Nanobody mutants against a DUF2203 domain protein

This site on a DUF2203 domain-containing protein from the Bacteroidota/Chlorobiota group posed a mixed chemical problem. Much of it is loop, where histidines and hydrophobic side chains lie among exposed backbone groups, so a binder has to cover nonpolar surface while also supplying hydrogen-bond partners.

Target sequence: MRTFATAMQYHHVIHFMLAEAQAMLPQVIATLTEIRDLKHELDERGYDIRGHRYFTSLGTNGTAAYPPNVDKIIQLHQGLISQGVQVKDIEIGLVDFPTLRRNGEEVYLCFKLGEESIEYWHSIEDGFPGRQALDTL

Starting nanobody (VHH): EVQLVESGGGLVQPGGSLTLSCAASGFSVSDAFTAWYRQAPGKKRELVAGVISGGSTYYMDSVKGRFTISRDNAKNSVYLQMNSLRAEDTAVYYCAAEILSRDGRAYWGQGTLVTVSS

Modelled complex:
């Protein structure tokens, strides 16, 4: 069991204020939407990107070349993570933005495609199922 | 194994200068977000300055114009040049890195103490 003594050593180097994360959201939404659409197209053609070396350390069943859609998905994904956005699930468009509560606790601002704005947070340990309204932040 | 080793801390008079060094091993600093944090006794750890993998830098407001972060890819090291030091800069300074090719986890050094005292 991890102790809160680790609050002195953050999990992430970059932390967002809520206003910063909200300001990024239109671009994040557009990017996640494009990733989802490209992945859907690959799935319909019989390609599972989870078999691609970028998305798995094992790289199994990667003998055939993937269509250019995969290269674009990789580029878009890299664009998000290079800004400090944590991409948790590209299928449902789930992302987290590392942030700090007033008490110093490191947590995630949480957004999923289909939501209008960032309205939830959760602890690193609880994840998406443990989402709470921002008024408890 | 990933390691970050800070050095360069010490006692300095107000208005003085220090250079902090962070030697990294086990990854390339060009593939990471790197930053200096500081923590004074009884205070929360705060971001001082950072450099992203692409080389852009950022600073907390109170150190802008006085502190400069830099990165030397050949030496795999990150530096913090601190000028015009003030008593409120007294803290333990920590080097941190988040390696983009990993699970988005930050690694931390042991810290180096900077004391600004007249």
């Amino acid at each position: 069991m991890r102790t809160f003594a680790t609050a002195m050593q953050y999990h992430h180097v970059i932390h967002f204020m809520l206003a910063e994360a909200q300001a990024m959201l239109p671009q994040v939404i557009a990017t996640l939407t494009e990733i989802r659409d490209l992945k859907h197209e690959l799935d319909e053609r019989g390609y599972d990107i989870r078999g691609h070396r970028y998305f798995t350390s094992l790289g199994t069943n990667g003998t055939a070349a993937y269509p250019p859609n995969v290269d674009k998905i990789i580029q878009l994904h890299q664009g998000l993570i290079s800004q400090g956005v944590q991409v948790k699930d590209i299928e449902i468009g789930l992302v987290d933005f590392p942030t700090l509560r007033r008490n110093g606790e490191e947590v995630y601002l949480c957004f999923k495609l289909g939501e209008e704005s960032i309205e939830y947070w959760h602890s690193i340990e609880d994840g998406f199922p443990g989402r709470q309204a921002l008024d408890t932040l | 194994e990933v390691q970050l080793v800070e050095s360069g801390g010490g006692l300095v008079q107000p208005g003085g200068s220090l250079t902090l060094s962070c030697a990294a091993s086990g990854f390339s600093v060009s593939d990471a977000f790197t930053a200096w944090y500081r923590q004074a006794p009884g205070k929360k750890r705060e971001l001082v300055a950072g450099v992203i993998s692409g080389g852009s830098t950022y600073y907390m407001d109170s150190v802008k114009g006085r502190f400069t972060i830099s990165r030397d890819n050949a030496k795999n090291s990150v530096y913090l040049q601190m000028n015009s030091l003030r008593a409120e800069d007294t803290a333990v300074y920590y080097c941190a890195a988040e390696i983009l090719s990993r699970d988005g986890r930050a690694y931390w050094g042991q810290g180096t103490l900077v004391t600004v005292s007249s």

All structures and binding changes here are a computational model's predictions, not observations. Numbering runs sequentially along each chain rather than by an antibody scheme, and every mutation is in the binder.

1. I52F replaced a CDR2 isoleucine that rested against target I14. Predicted affinity fell sharply, and the mutant could not be placed on the target with confidence. The larger ring may have been hard to accommodate in this background, but there were no reliable contacts to show why. I52 stayed.

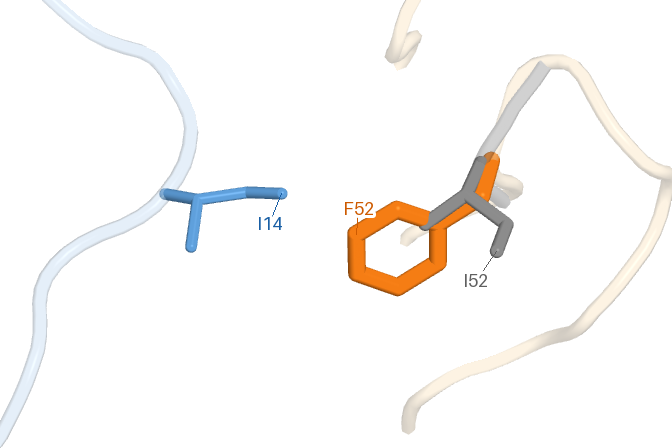
I52F overlaid on the earlier pose near target I14, with the old side chain gray, the new one orange and target residues blue. Here and below, any dashes link polar atoms that lie close in one sampled model; only those that persist from model to model count as bonds in the text.

2. R105Y changed a CDR3 arginine that only grazed target H11. Predicted affinity was essentially unchanged, and the starting sequence remained the working design. The tyrosine lay against target Q9, Y10 and H11, and the backbone hydrogen bond of binder A106 moved from H11 to Y10. Binder R45 and G104 lost backbone bonds to target Y10 and H12, which may have offset the added packing.

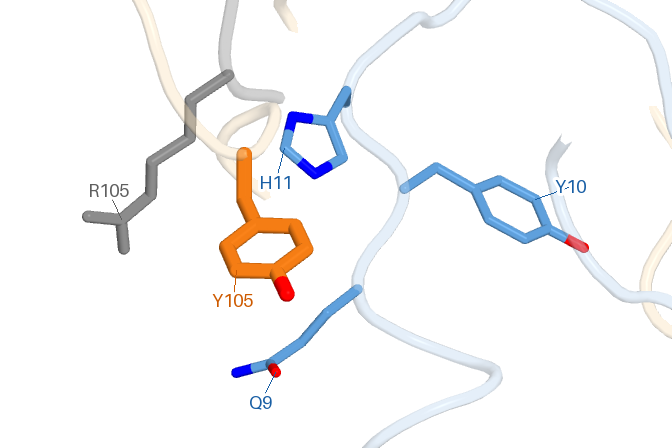
R105Y beside target Q9, Y10 and H11, with the old binder overlaid on the new pose.

3. Y58R exchanged a CDR2 tyrosine that made only marginal contact with target V13 and I14. Predicted affinity rose, and this mutant became the working design. The arginine formed a salt bridge with target E20 and a hydrogen bond to the H15 backbone, while binder R45 stopped packing against target M8. A long, positively charged side chain probably suited this spot because it could reach both a carboxylate and a backbone carbonyl.

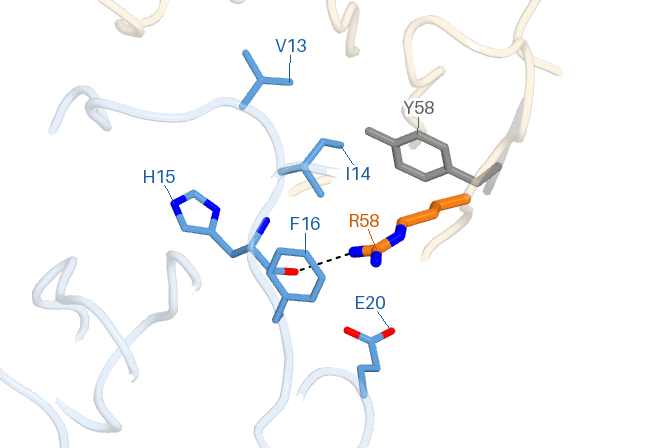
Y58R with target V13, I14, H15 and E20.

4. F33Y added a hydroxyl to a CDR1 ring nestled against target V13, I14, S82 and G84. The calculation disfavored it, so F33 was kept. The tyrosine hydrogen-bonded to the backbone of target I81 and G84, but binder R45 and W108 both lost their bonds to target Y10, and W108 left Q9. Satisfying the hydroxyl may have shifted the binder at the expense of these framework contacts.

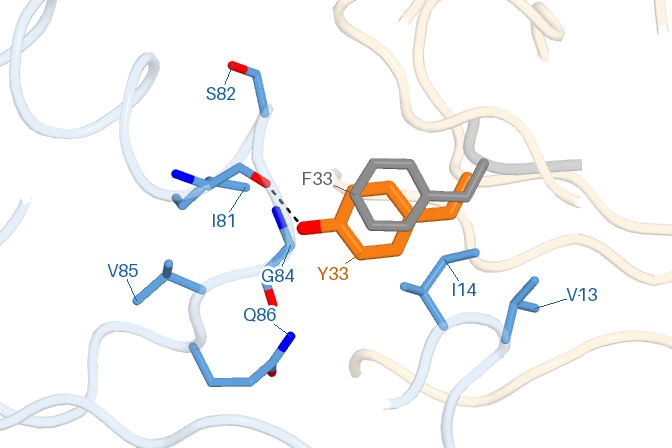
F33Y among target V13, I14, I81, S82 and G84.

5. A106F enlarged a CDR3 alanine that touched target H12 and shared a backbone hydrogen bond with H11. Predicted affinity was far lower, with no dependable binding geometry, and the mutation was dropped. Where two backbones run this close, there is probably little space for a phenyl ring.

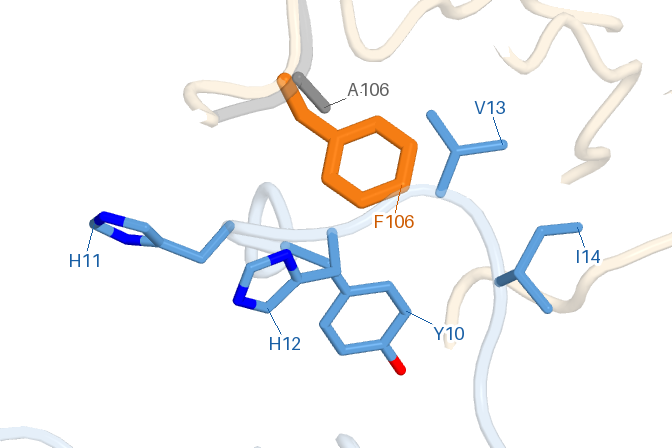
A106F overlaid on the earlier pose near target H11 and H12.

6. A35K put lysine in place of a CDR1 alanine that lightly brushed target V13. The mutant was strongly disfavored by the calculation, which found no convincing complex. A long, charged side chain was likely a poor neighbor for the nonpolar valine, and the alanine stayed.

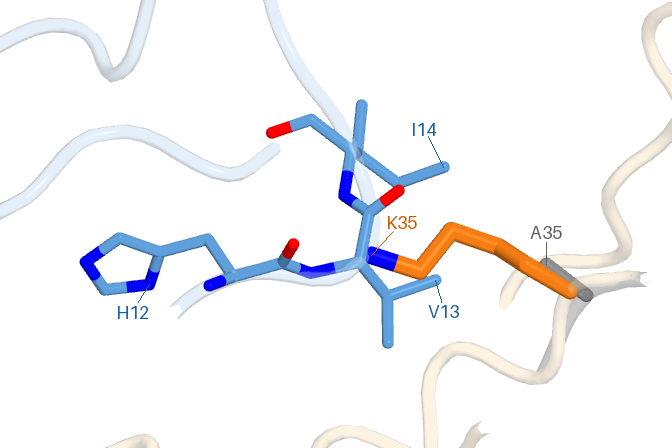
A35K overlaid on the earlier pose near target H12, V13 and I14.

7. A97R altered a CDR3 alanine that also lay just within reach of target V13. Predicted affinity dropped steeply, and the binder's position became uncertain. Crowding or burial of an unpaired charge could have been responsible. The working design kept A97.

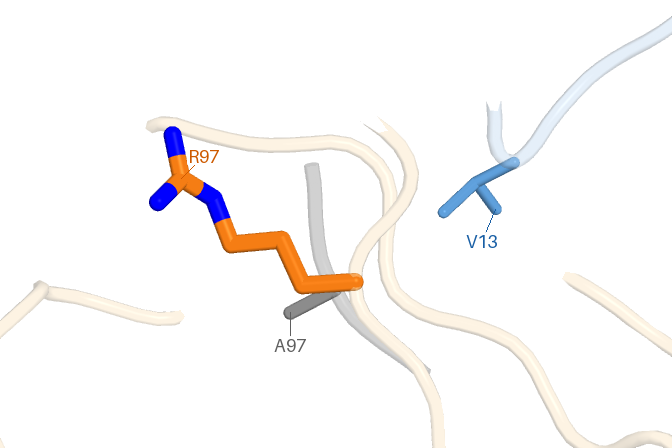
A97R overlaid on the earlier pose near target V13.

8. E98L replaced a CDR3 glutamate that packed against target H12 and V13 and hydrogen-bonded to H12 and the V13 backbone. Predicted affinity was much lower, no reliable pose emerged, and E98 was retained. Leucine offers nonpolar surface, but its side chain can make neither hydrogen bond, which probably explains the loss.

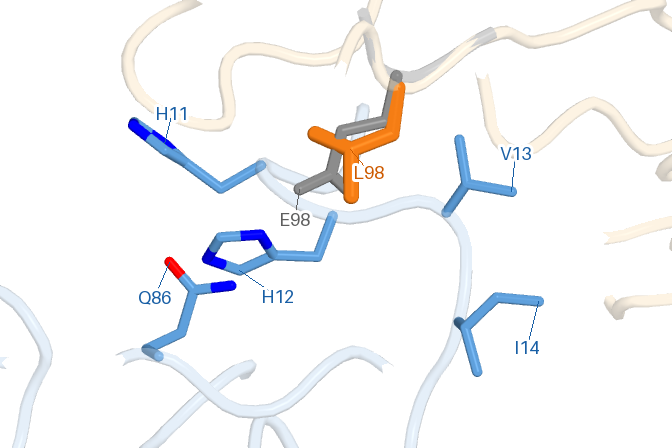
E98L overlaid on the earlier pose near target H12 and V13.

9. R105Y was made again, now alongside Y58R, with the old arginine still only skimming target H11. This time predicted affinity was higher, and Y58R+R105Y became the working design. The ring again covered target Q9, Y10 and H11. Binder A106 gained a backbone bond to target Y10, and binder A35 settled against V13. In exchange, binder F33 lost its packing with target V13, while binder Y37 and R45 lost contacts with Y10. The broad aromatic contact probably helped, although the contacts did not clearly explain why it paid off only with R58 present.

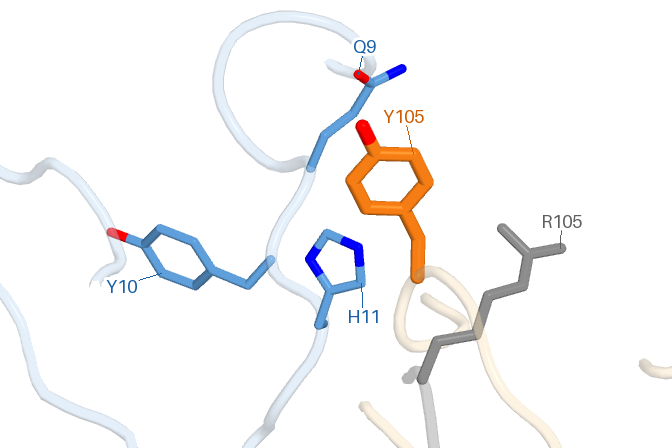
R105Y with target Q9, Y10 and H11.

10. Y105K exchanged that tyrosine, which lay across target Q9, Y10 and H11, for lysine. Predicted affinity fell, so Y105 was kept. The lysine scarcely reached H11, the backbone bond of binder A106 switched from target Y10 to H11, and several other contacts reverted. Like arginine, lysine apparently could not engage this stretch of loop as a flat ring did.

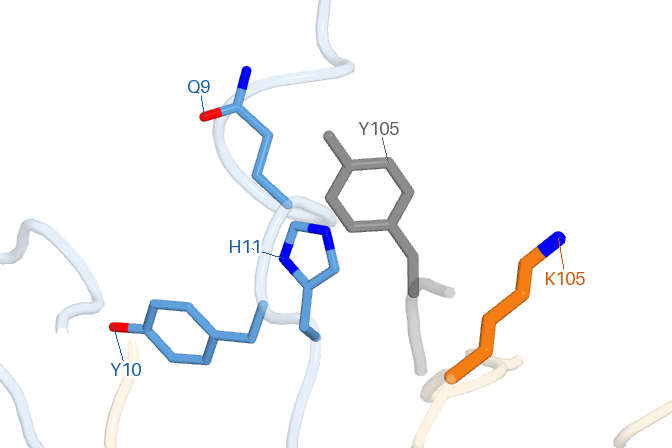
Y105K with target Q9, Y10 and H11.

11. E98M put methionine in place of the glutamate bonded to target H12 and the V13 backbone. The calculation heavily disfavored the mutant and gave no trustworthy placement, so it was set aside. Flexible methionine fared like branched leucine, suggesting that this position depended on polar chemistry more than on shape.

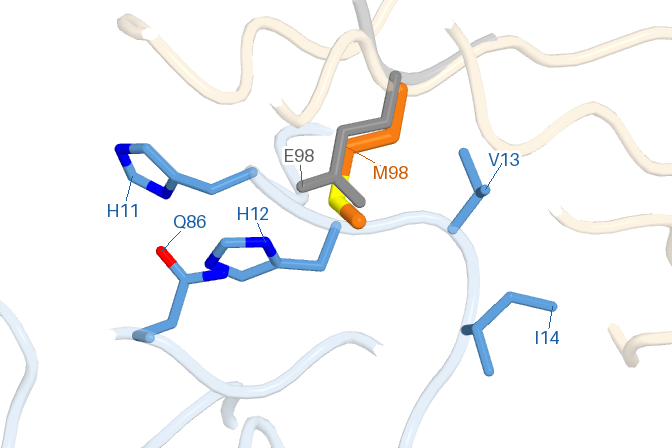
E98M overlaid on the earlier pose near target H12 and V13.

12. I52F was repeated on Y58R+R105Y, where the isoleucine made only faint contact with target I14 and S82. Predicted affinity rose, and the mutation joined the working design. The phenylalanine packed against target I14, F16, Q83 and G84. Binder G54 gained a backbone hydrogen bond with target S82, while binder F33 gave up its contact with I14. Since the same mutation was strongly disfavored in mutant 1, the two intervening mutations may have seated CDR2 so that the ring could bridge both target segments. Their separate roles in this were not tested.

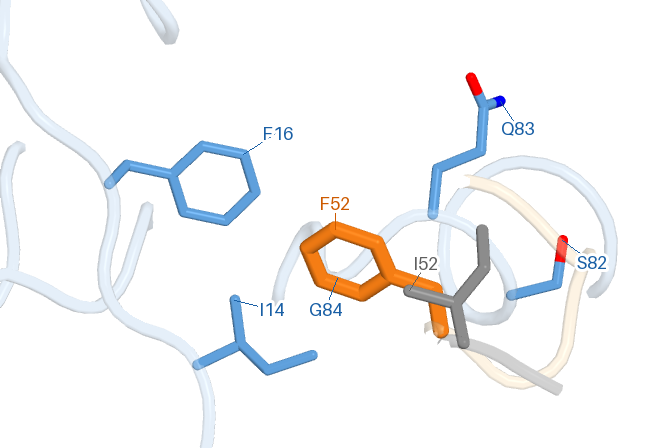
I52F among target I14, F16, S82, Q83 and G84.

13. A106T changed the CDR3 alanine whose backbone was now bonded to that of target Y10. A large fall in predicted affinity followed, without a well-defined complex, and the alanine stayed. Even a small branched side chain may have been enough to disturb the backbone pairing.

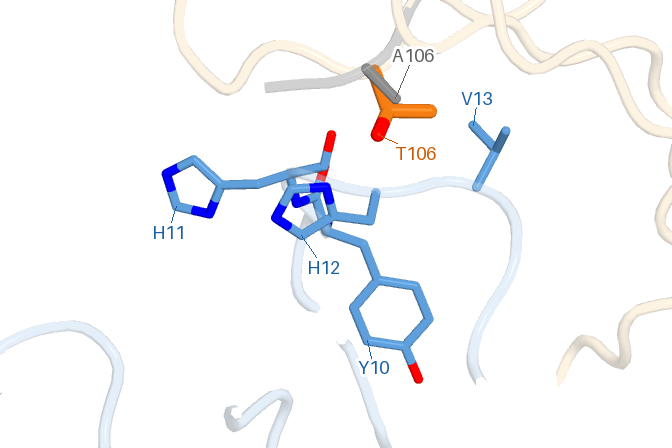
A106T overlaid on the earlier pose near target Y10, H11 and H12.

14. A106R placed arginine at the same backbone partner of target Y10. Predicted affinity was again far lower, and no binding mode was credible, so the mutant was discarded. Aromatic, polar and charged replacements had all fared badly, pointing to size as the likely constraint.

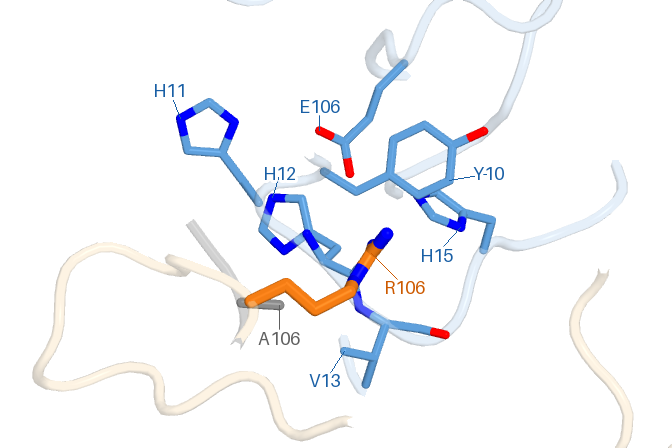
A106R overlaid on the earlier pose near target Y10, H11, H12 and E106.

15. L100F substituted a CDR3 leucine in glancing contact with I81, on a target helix. The calculation strongly disfavored it and left the pose in doubt. The rigid ring may not have fitted, though so slight a contact explained little. L100 was retained.

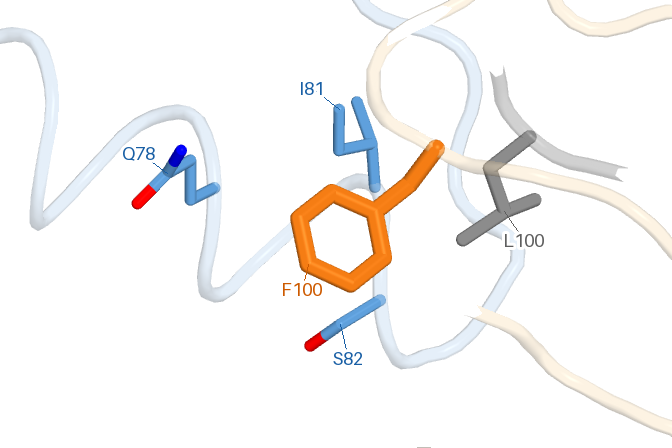
L100F with target Q78, I81 and S82.

16. G104V added a side chain to a CDR3 glycine that just met target H11. Predicted affinity fell a long way, with no secure placement, and the working design was unchanged. Valine may have crowded the target or prevented a loop conformation that glycine adopts easily.

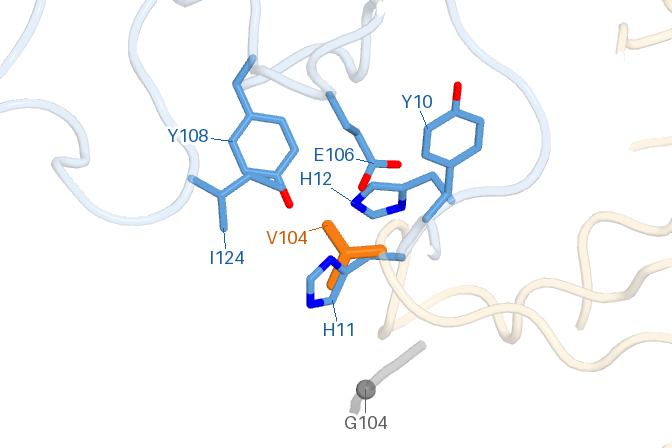
G104V overlaid on the earlier pose near target Y10, H11 and H12.

The best design overall was I52F+Y58R+R105Y. Its predicted affinity was far higher than that of the start, and its interface was modelled with moderate confidence.

Final sequence: EVQLVESGGGLVQPGGSLTLSCAASGFSVSDAFTAWYRQAPGKKRELVAGVFSGGSTRYMDSVKGRFTISRDNAKNSVYLQMNSLRAEDTAVYYCAAEILSRDGYAYWGQGTLVTVSS

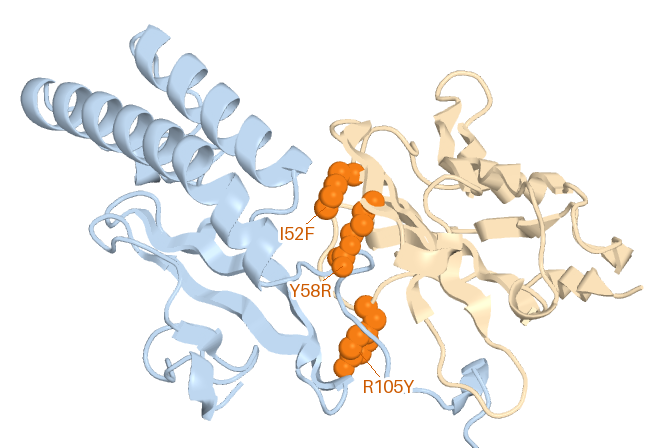
The whole final complex, with the target pale blue, the binder pale orange and the side chains that differ from the start as orange spheres.

The predictions favored a binder that followed the target loop from Q9 to F16 and also covered S82 to G84. Aromatic rings supplied much of the packing: binder Y105 along target Q9 to H11, binder F52 between target I14, F16, Q83 and G84, and binder F33 against target S82 and G84. Y105 and F52 were favored only once other mutations were present. The preferred polar anchors were glutamate at binder position 98, for target H12 and the V13 backbone, and arginine at 58, for target E20 and the H15 backbone. Binder Y37, G54 and A106 added hydrogen bonds to the target's main chain.

Elsewhere in the binder, the calculation favored keeping alanine at 35, 97 and 106 and glycine at 104. It disfavored long cationic side chains near target V13, nonpolar replacements for binder E98, added bulk at 100, 104 or 106, lysine at 105, and a hydroxyl on the ring at 33.